# Side-chain edits in a minibinder against a YmaF family protein

The target is a YmaF family protein from Eubacteriales, and the sequence used here may be one domain of it. The site is a tyrosine-rich surface of β-strands and neighbouring loops, and the binder is a helical miniprotein of 77 residues.

Target sequence: MYHTHHYSGYTTVTDGHSHRYDGETSAAQTGVPHIHYIVGYTDFADGHRHYYAMQTSPNYQVPGGHIHFISGPTYITEQHYHLMKDKTSVD

Starting binder: QRELYKRYEDEEDRLIGRMIEFLFQNDFSEEIVEKVLKAFLPTKKMKKKFLRIYNEIKDHYSKEAVEKVMKVFKKIQ

The two are predicted to dock like this:
């Protein structure tokens, strides 16, 4: 069985602004230790957006299932990047 | 930027299509393309869906982007 998670949040504030993001992870096998990958674009803020591609943490048990942590930088756009620090939906 | 993947009703097709368009729209190294493809296509079924969707959308993107993704996909089949 394979599953995905949803995620949404805001980047850290860098260069006086932040960006919102949301998406759905890659699929991974349920019931075994696993990770997911996320790819996408932030929203536009301050006249630009960033793209990102990174793996999540391994699954972390919580009430109702498991989550994954998102931690990493966006790609550089307009000579800066932001950090993404978040957790996925429970699956 | 294009969002052709939104035309798919099947949730898995939409996920795979979104990933394909993302790779076509951005100039990633082959290493990153490989990591993304491996992560999004963990099963034979998903690899078959990749081939169908790739062929349905490739003509909307540059030849260079399209060929790069297929080159990497062939390495992980």
């Amino acid at each position: 069985m394979y599953h995905t998670h949803h995620y949404s949040g805001y980047t850290t504030v860098t260069d006086g602004h932040s960006h919102r993001y949301d998406g759905e992870t890659s699929a991974a096998q349920t019931g075994v230790p696993h990770i997911h990958y996320i790819v996408g674009y932030t929203d536009f803020a301050d006249g630009h957006r960033h793209y990102y591609a990174m793996q999540t943490s391994p699954n972390y048990q919580v009430p109702g299932g498991h989550i994954h942590f998102i931690s990493g930088p966006t790609y550089i756009t307009e000579q800066h990047y932001h950090l993404m620090k978040d957790k996925t939906s429970v699956d | 930027q294009r969002e052709l993947y939104k035309r798919y009703e099947d949730e898995e097709d939409r996920l795979i299509g979104r990933m394909i368009e993302f790779l076509f729209q951005n100039d990633f190294s082959e290493e990153i393309v490989e990591k993304v493809l491996k992560a999004f296509l963990p099963t034979k079924k998903m690899k078959k869906k990749f081939l169908r969707i790739y062929n349905e959308i490739k003509d909307h993107y540059s030849k260079e982007a399209v060929e790069k993704v297929m080159k990497v996909f062939k390495k992980i089949q």

Nothing here is measured: every structure and outcome is a computational prediction.

At the start, binder helix 1 lays Phe22 across target Val39, Gly40, Tyr41, Tyr51 and Ala53, and the following loop reaches target Tyr41, Tyr51 and Tyr75. Helix 2 gathers around target Tyr37, and the loop after it meets target Tyr2. Each step edits the working design, meaning the best so far, and is compared with it.

## Step 1: V36I

V36I, applied to the starting design, is predicted to yield a far looser binder. Binder Val36, in helix 2, rests against target Tyr37 and Val39. Isoleucine is only one carbon larger, yet the variant cannot be placed reliably on the target, so there are no new contacts to explain the drop. Val36 stays.

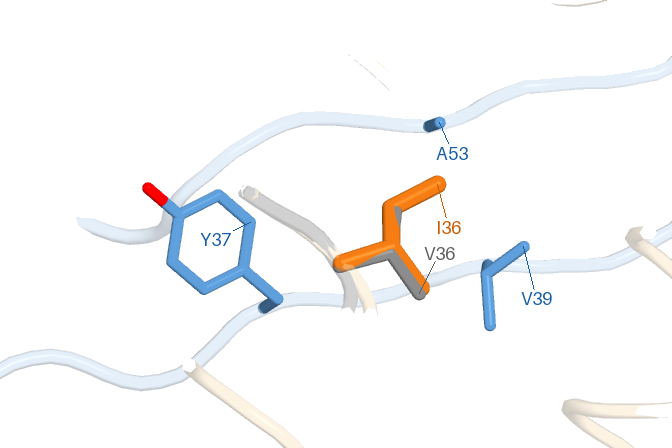
V36I beside target Tyr37, Val39 and Ala53, with the old side chain gray, the new one orange and target residues blue. In every panel, a dashed line is a polar contact in that particular model; the discussion ignores those that don't recur across predictions.

## Step 2: P42M

The P42M variant shows sharply reduced predicted binding. Binder Pro42 lies against target Tyr2 from the loop after helix 2, and with methionine the binding mode becomes uncertain. Proline restricts the backbone and sits well against aromatic rings, and a flexible chain may lose both benefits. The edit is dropped.

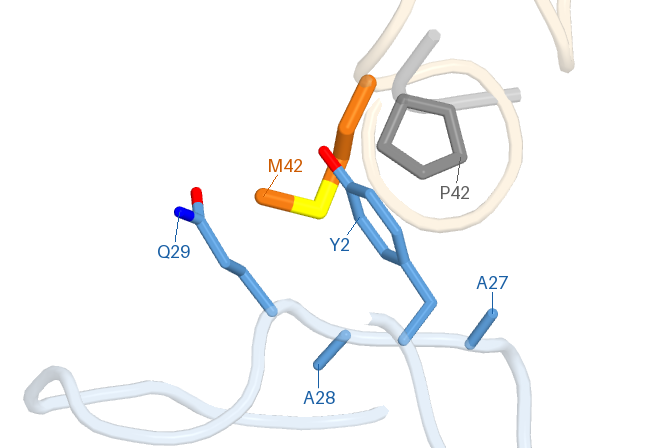
P42M with target Tyr2, Ala27, Ala28 and Gln29.

## Step 3: E11K

In the E11K variant, modelled recognition of the target is better. Binder Glu11, in helix 1, holds a negative charge near target Glu24. Lys11 makes no lasting contact with the target, so the gain probably comes from relieving that repulsion. E11K enters the working design.

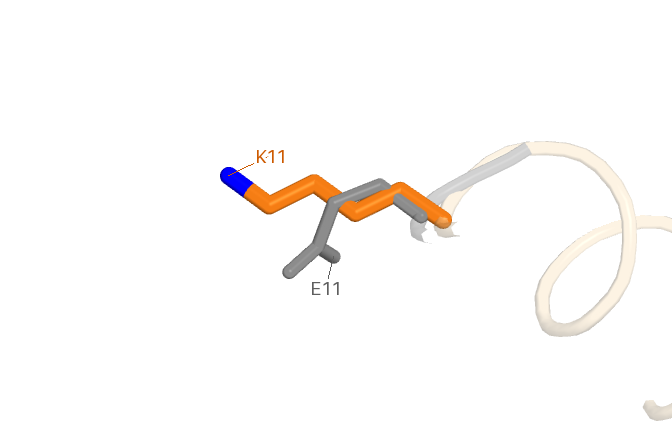
E11K, with no target residue near enough to be drawn.

## Step 4: Q25E

Q25E yields a binder predicted to be about equivalent to the working design. Binder Gln25, in helix 1, hydrogen-bonds to target Tyr41, and so does glutamate. Both can accept a bond from a tyrosine hydroxyl, which may be why the swap matters little. Gln25 stays.

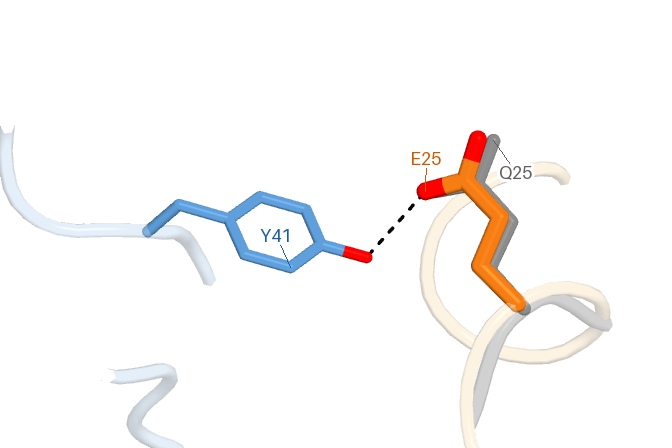
Q25E next to target Tyr41.

## Step 5: F40Y

The F40Y variant shows reduced computed binding. Binder Phe40, in helix 2, nestles among target Thr25, Ser26, Tyr37 and Val39. Tyrosine keeps these contacts and adds a hydrogen bond to the backbone of target Tyr37, so the contacts alone do not explain the loss. Taking the hydroxyl out of water may cost more than the bond returns. Phe40 is retained.

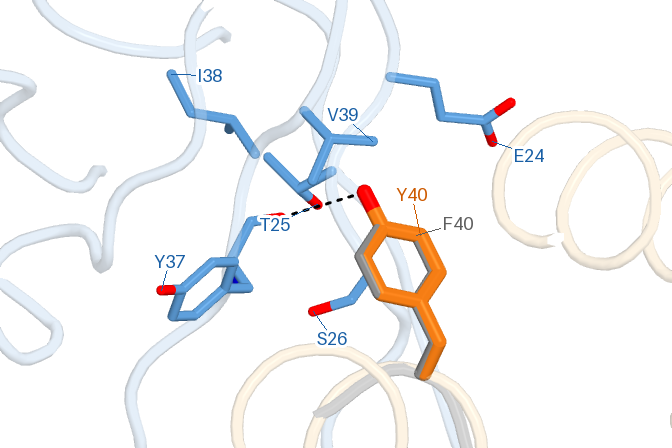
F40Y among target Thr25, Ser26, Tyr37 and Val39.

## Step 6: K35H

In the K35H variant, predicted recognition is much poorer. Binder Lys35, in helix 2, leans on target Tyr37, whereas the histidine variant finds no convincing placement. Lysine's long aliphatic stem can lie along a ring in a way that the shorter, stiffer histidine perhaps cannot. The edit is set aside.

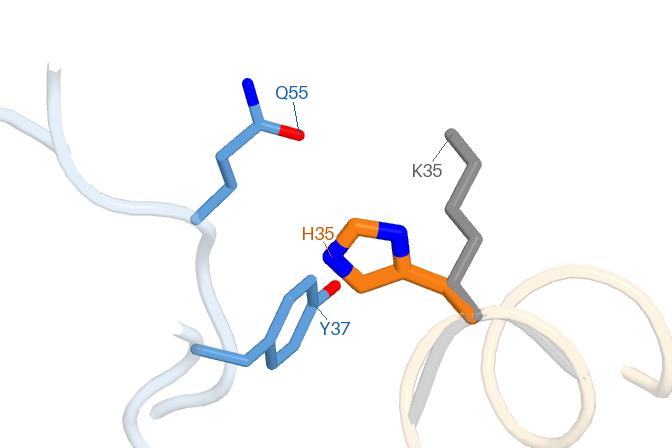
K35H overlaid on the earlier design's pose, near target Tyr37 and Gln55.

## Step 7: Q1W/N26Y/P42W

Q1W/N26Y/P42W is expected to yield a much looser binder. All three positions lie in binder loops: Gln1 hydrogen-bonds to target Tyr41 and Arg49, Asn26 bonds to target Tyr41 and touches Tyr51, and Pro42 meets target Tyr2.

The edited binder sits differently, with neither tryptophan holding a steady contact and Tyr26 lying against target Tyr37. The bulky rings may not fit the original arrangement, though no single edit can be blamed. None is kept.

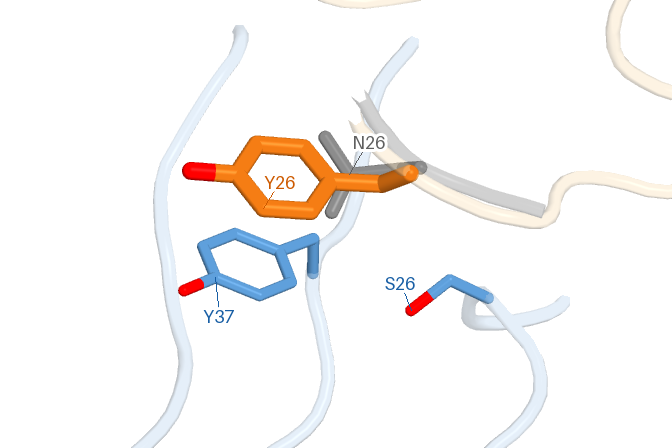
N26Y near target Ser26 and Tyr37, with the old binder overlaid on the new pose.

## Step 8: F22V/Q25E/V36I

The F22V/Q25E/V36I variant shows greatly reduced predicted binding, and its position on the target is unresolved. Valine is probably too short to cover the target patch around Val39 and Gly40 that binder Phe22 occupies. Q25E alone makes little difference, but the effects of F22V and of V36I, beside target Tyr37 and Val39, are not separated in this step. The working design is unchanged.

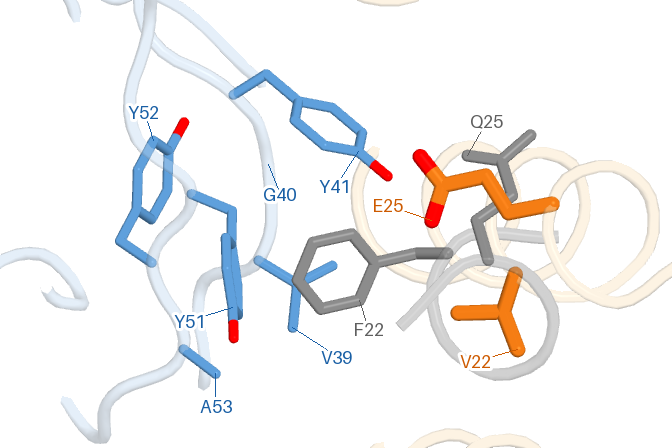
F22V and Q25E overlaid on the earlier design's pose, with target Val39, Gly40, Tyr41 and Tyr51.

## Step 9: L15T

In the L15T variant, computed recognition is poorer. Binder Leu15, in helix 1, rests on target Glu24, while threonine only grazes Glu24 and Thr25. Elsewhere, binder Lys11 gains a salt bridge to target Glu24 and binder Arg18 bonds to the backbone of target Asp22, but binder Phe28 loses target Tyr75. The new polar contacts apparently do not repay the lost packing, and threonine also suits a helix less well. Leu15 stays.

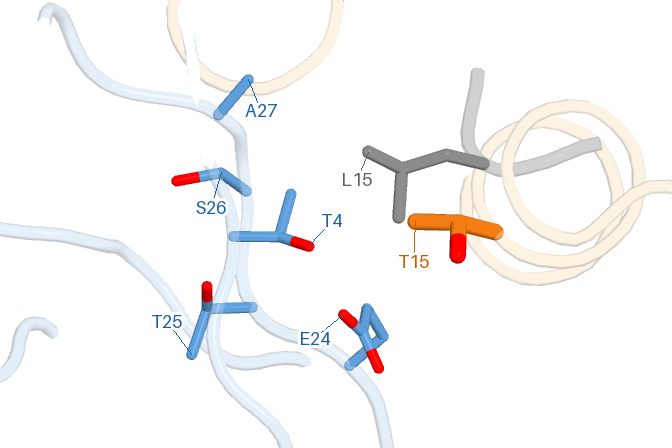
L15T with target Glu24, Thr25 and Ser26.

## Step 10: A39V

A39V is predicted to yield a far looser binder. Binder Ala39, in helix 2, sets its methyl group against target Tyr37, and with valine no dependable complex emerges. A branched side chain may crowd this close approach or weaken the helix. Ala39 is retained.

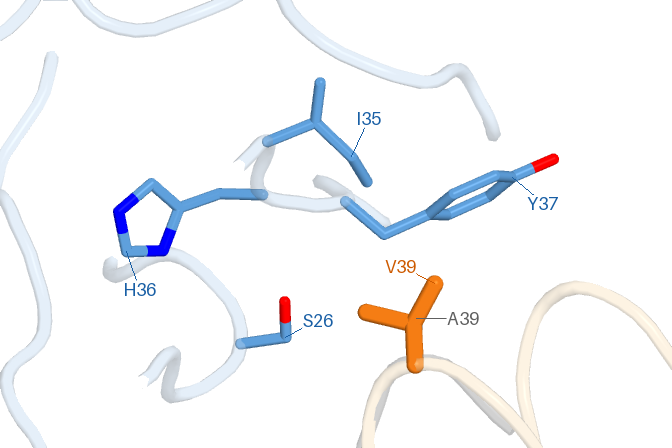
A39V overlaid on the earlier design's pose, beside target Ser26, Ile35, His36 and Tyr37.

## Step 11: V36I

The V36I variant, now built on the design carrying E11K, shows improved predicted binding. Like valine, binder Ile36 contacts target Tyr37 and Val39, and its extra carbon may fill the space better, although binder Phe40 loses its contact with target Thr25.

The same edit fares far worse in step 1, where the only difference is Glu11. The contacts do not explain the reversal, but it shows that an edit's outcome can depend on the rest of the sequence. V36I joins E11K in the working design.

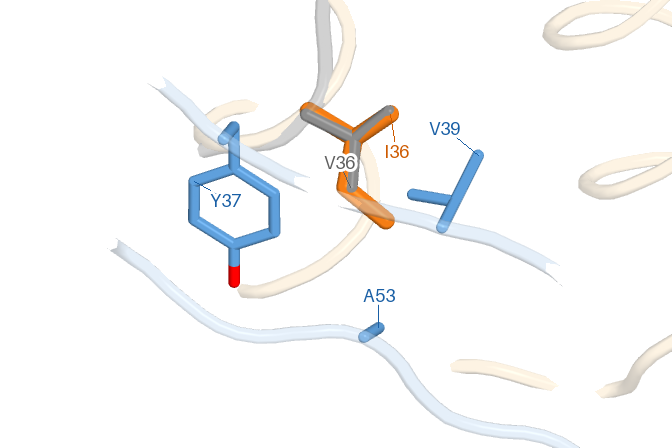
V36I with target Tyr37, Val39 and Ala53.

## Step 12: T43E

In the T43E variant, modelled recognition is poorer. Binder Thr43, in the loop after helix 2, touches target Tyr2, as does glutamate, so the contacts leave the loss unexplained. A charged group may be less comfortable beside that ring than compact, neutral threonine. The edit is dropped.

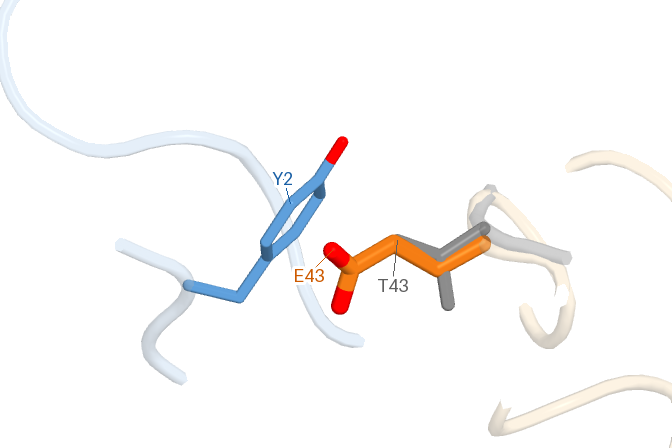
T43E beside target Tyr2.

## Step 13: F22M/N26H/F28N

F22M/N26H/F28N is predicted to yield a tighter binder. In helix 1, binder Met22 covers less than phenylalanine does, keeping target Val39 and Gly40 and adding a backbone hydrogen bond with target Tyr51. In the loop, binder His26 preserves asparagine's bond to target Tyr41 and contact with Tyr51, and also reaches Tyr75. Binder Asn28 gives up phenylalanine's contact with target Tyr75, but stays against Tyr51 and hydrogen-bonds to it.

Binder Gln25 adjusts too, lying against target Tyr41, trading its earlier bond there for a backbone one, and bonding to target Arg49. Tyrosines offer both a ring and a hydroxyl, which may be why this more polar set suits them. The credit belongs to the edits as a group, and all three are carried forward.

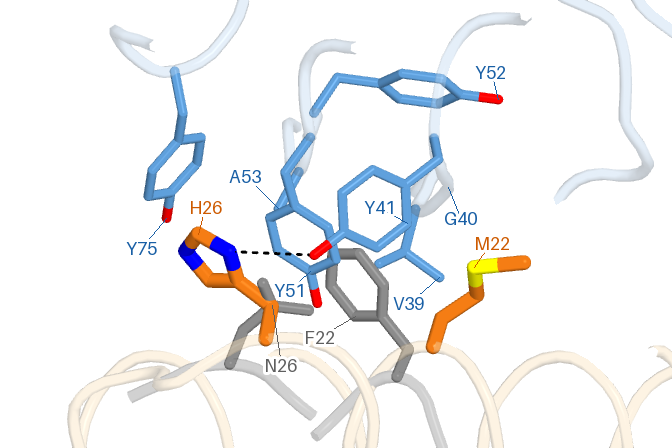
F22M and N26H with target Val39, Gly40, Tyr41, Tyr51 and Tyr75.

## Step 14: H26N/I32F/M46W

The H26N/I32F/M46W variant shows much reduced computed binding. Binder Asn26 keeps target Tyr51 but loses histidine's hold on Tyr41 and Tyr75. Binder Ile32 in helix 2 and Met46 in helix 3 only brush target Tyr75 and Ala27, respectively, while their replacements settle against target Ala53 and Ala27.

Binder Gln1 gains contact with target Arg49, but binder Ile36 loses target Val39 and binder Phe40 loses target Tyr37. The larger rings may lever helix 2 out of place, though the edits are not tested separately. None is kept.

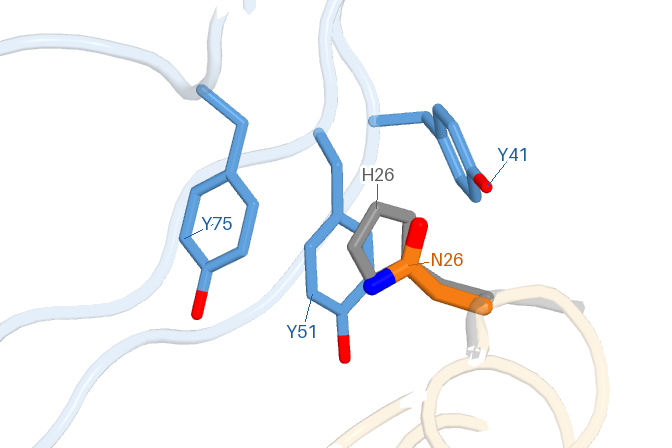
H26N among target Tyr41, Tyr51 and Tyr75.

## Step 15: Q25F/N28F/A39V

In the Q25F/N28F/A39V variant, predicted recognition is far poorer. Binder Phe25 has no stable contact to replace glutamine's bonds with target Tyr41 and Arg49. Binder Phe28 touches target Tyr51, Ala53 and Tyr75 but lacks asparagine's hydrogen bond, and binder Val39 spreads from target Tyr37 onto Ile35 and His36.

Binder Leu15 and Met22 gain target Ser26 and Tyr41, respectively, while binder Arg18 and Ile36 both lose target Val39 and binder Phe40 loses target Thr25. Lost hydrogen bonds and crowding by Val39 may both contribute, the latter in line with step 10. The edits are discarded.

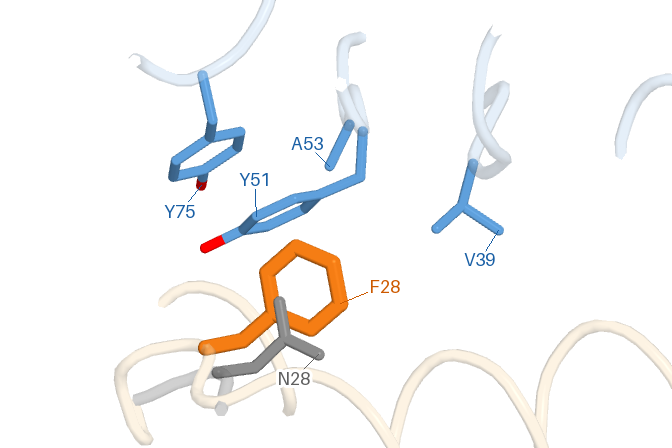
N28F with target Val39, Tyr51, Ala53 and Tyr75.

## Step 16: F40L

F40L is expected to yield a much looser binder. Binder Phe40 spans target Thr25, Ser26, Tyr37 and Val39, and with leucine the binder has no well-defined seat. Together with step 5, this suggests that the spot needs a broad ring without a polar tip. Phe40 stays.

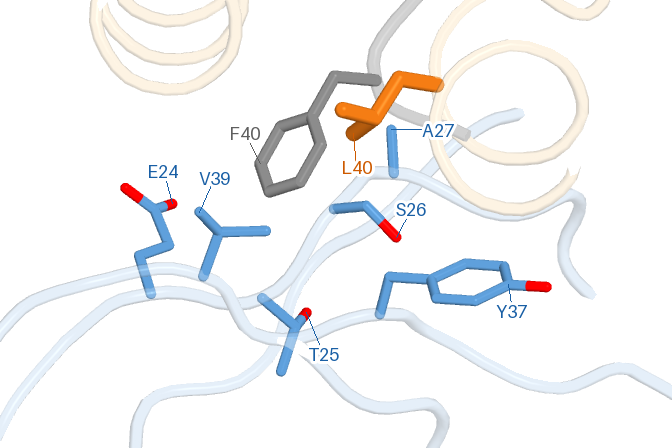
F40L among target Thr25, Ser26, Tyr37 and Val39.

## The resulting design

The best design overall comes from step 13 and carries E11K/F22M/N26H/F28N/V36I. It is predicted to bind far better than the start, and its interface is modelled with confidence.

Final binder: QRELYKRYEDKEDRLIGRMIEMLFQHDNSEEIVEKILKAFLPTKKMKKKFLRIYNEIKDHYSKEAVEKVMKVFKKIQ

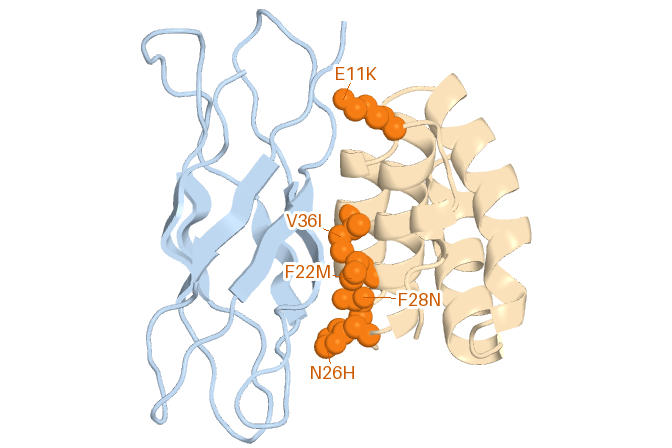
The whole final complex, with the target pale blue, the binder pale orange and side chains that differ from the start as orange spheres.

## What this target wants from a binder

Around target Tyr37 and Val39, the predictions favor a close nonpolar fit from helix 2: phenylalanine at binder position 40, a small alanine at 39 and, with Lys11 present, isoleucine at 36. Lysine is preferred to histidine at 35.

Around target Tyr41, Arg49, Tyr51 and Tyr75, they favor packing combined with hydrogen bonds, supplied jointly by binder Met22, Gln25, His26 and Asn28. Binder Arg18, never edited, bonds to target Tyr52 and the backbone of target Asp22 and Val39. Near target Glu24, the preference is for leucine at binder position 15 and lysine over glutamate at 11. At target Tyr2, it is for the compact binder residues Pro42 and Thr43.

The predictions argue against a negative charge at binder position 11 or 43, threonine at 15, valine at 39, tyrosine or leucine at 40, replacing Pro42, and adding several large aromatic residues at once.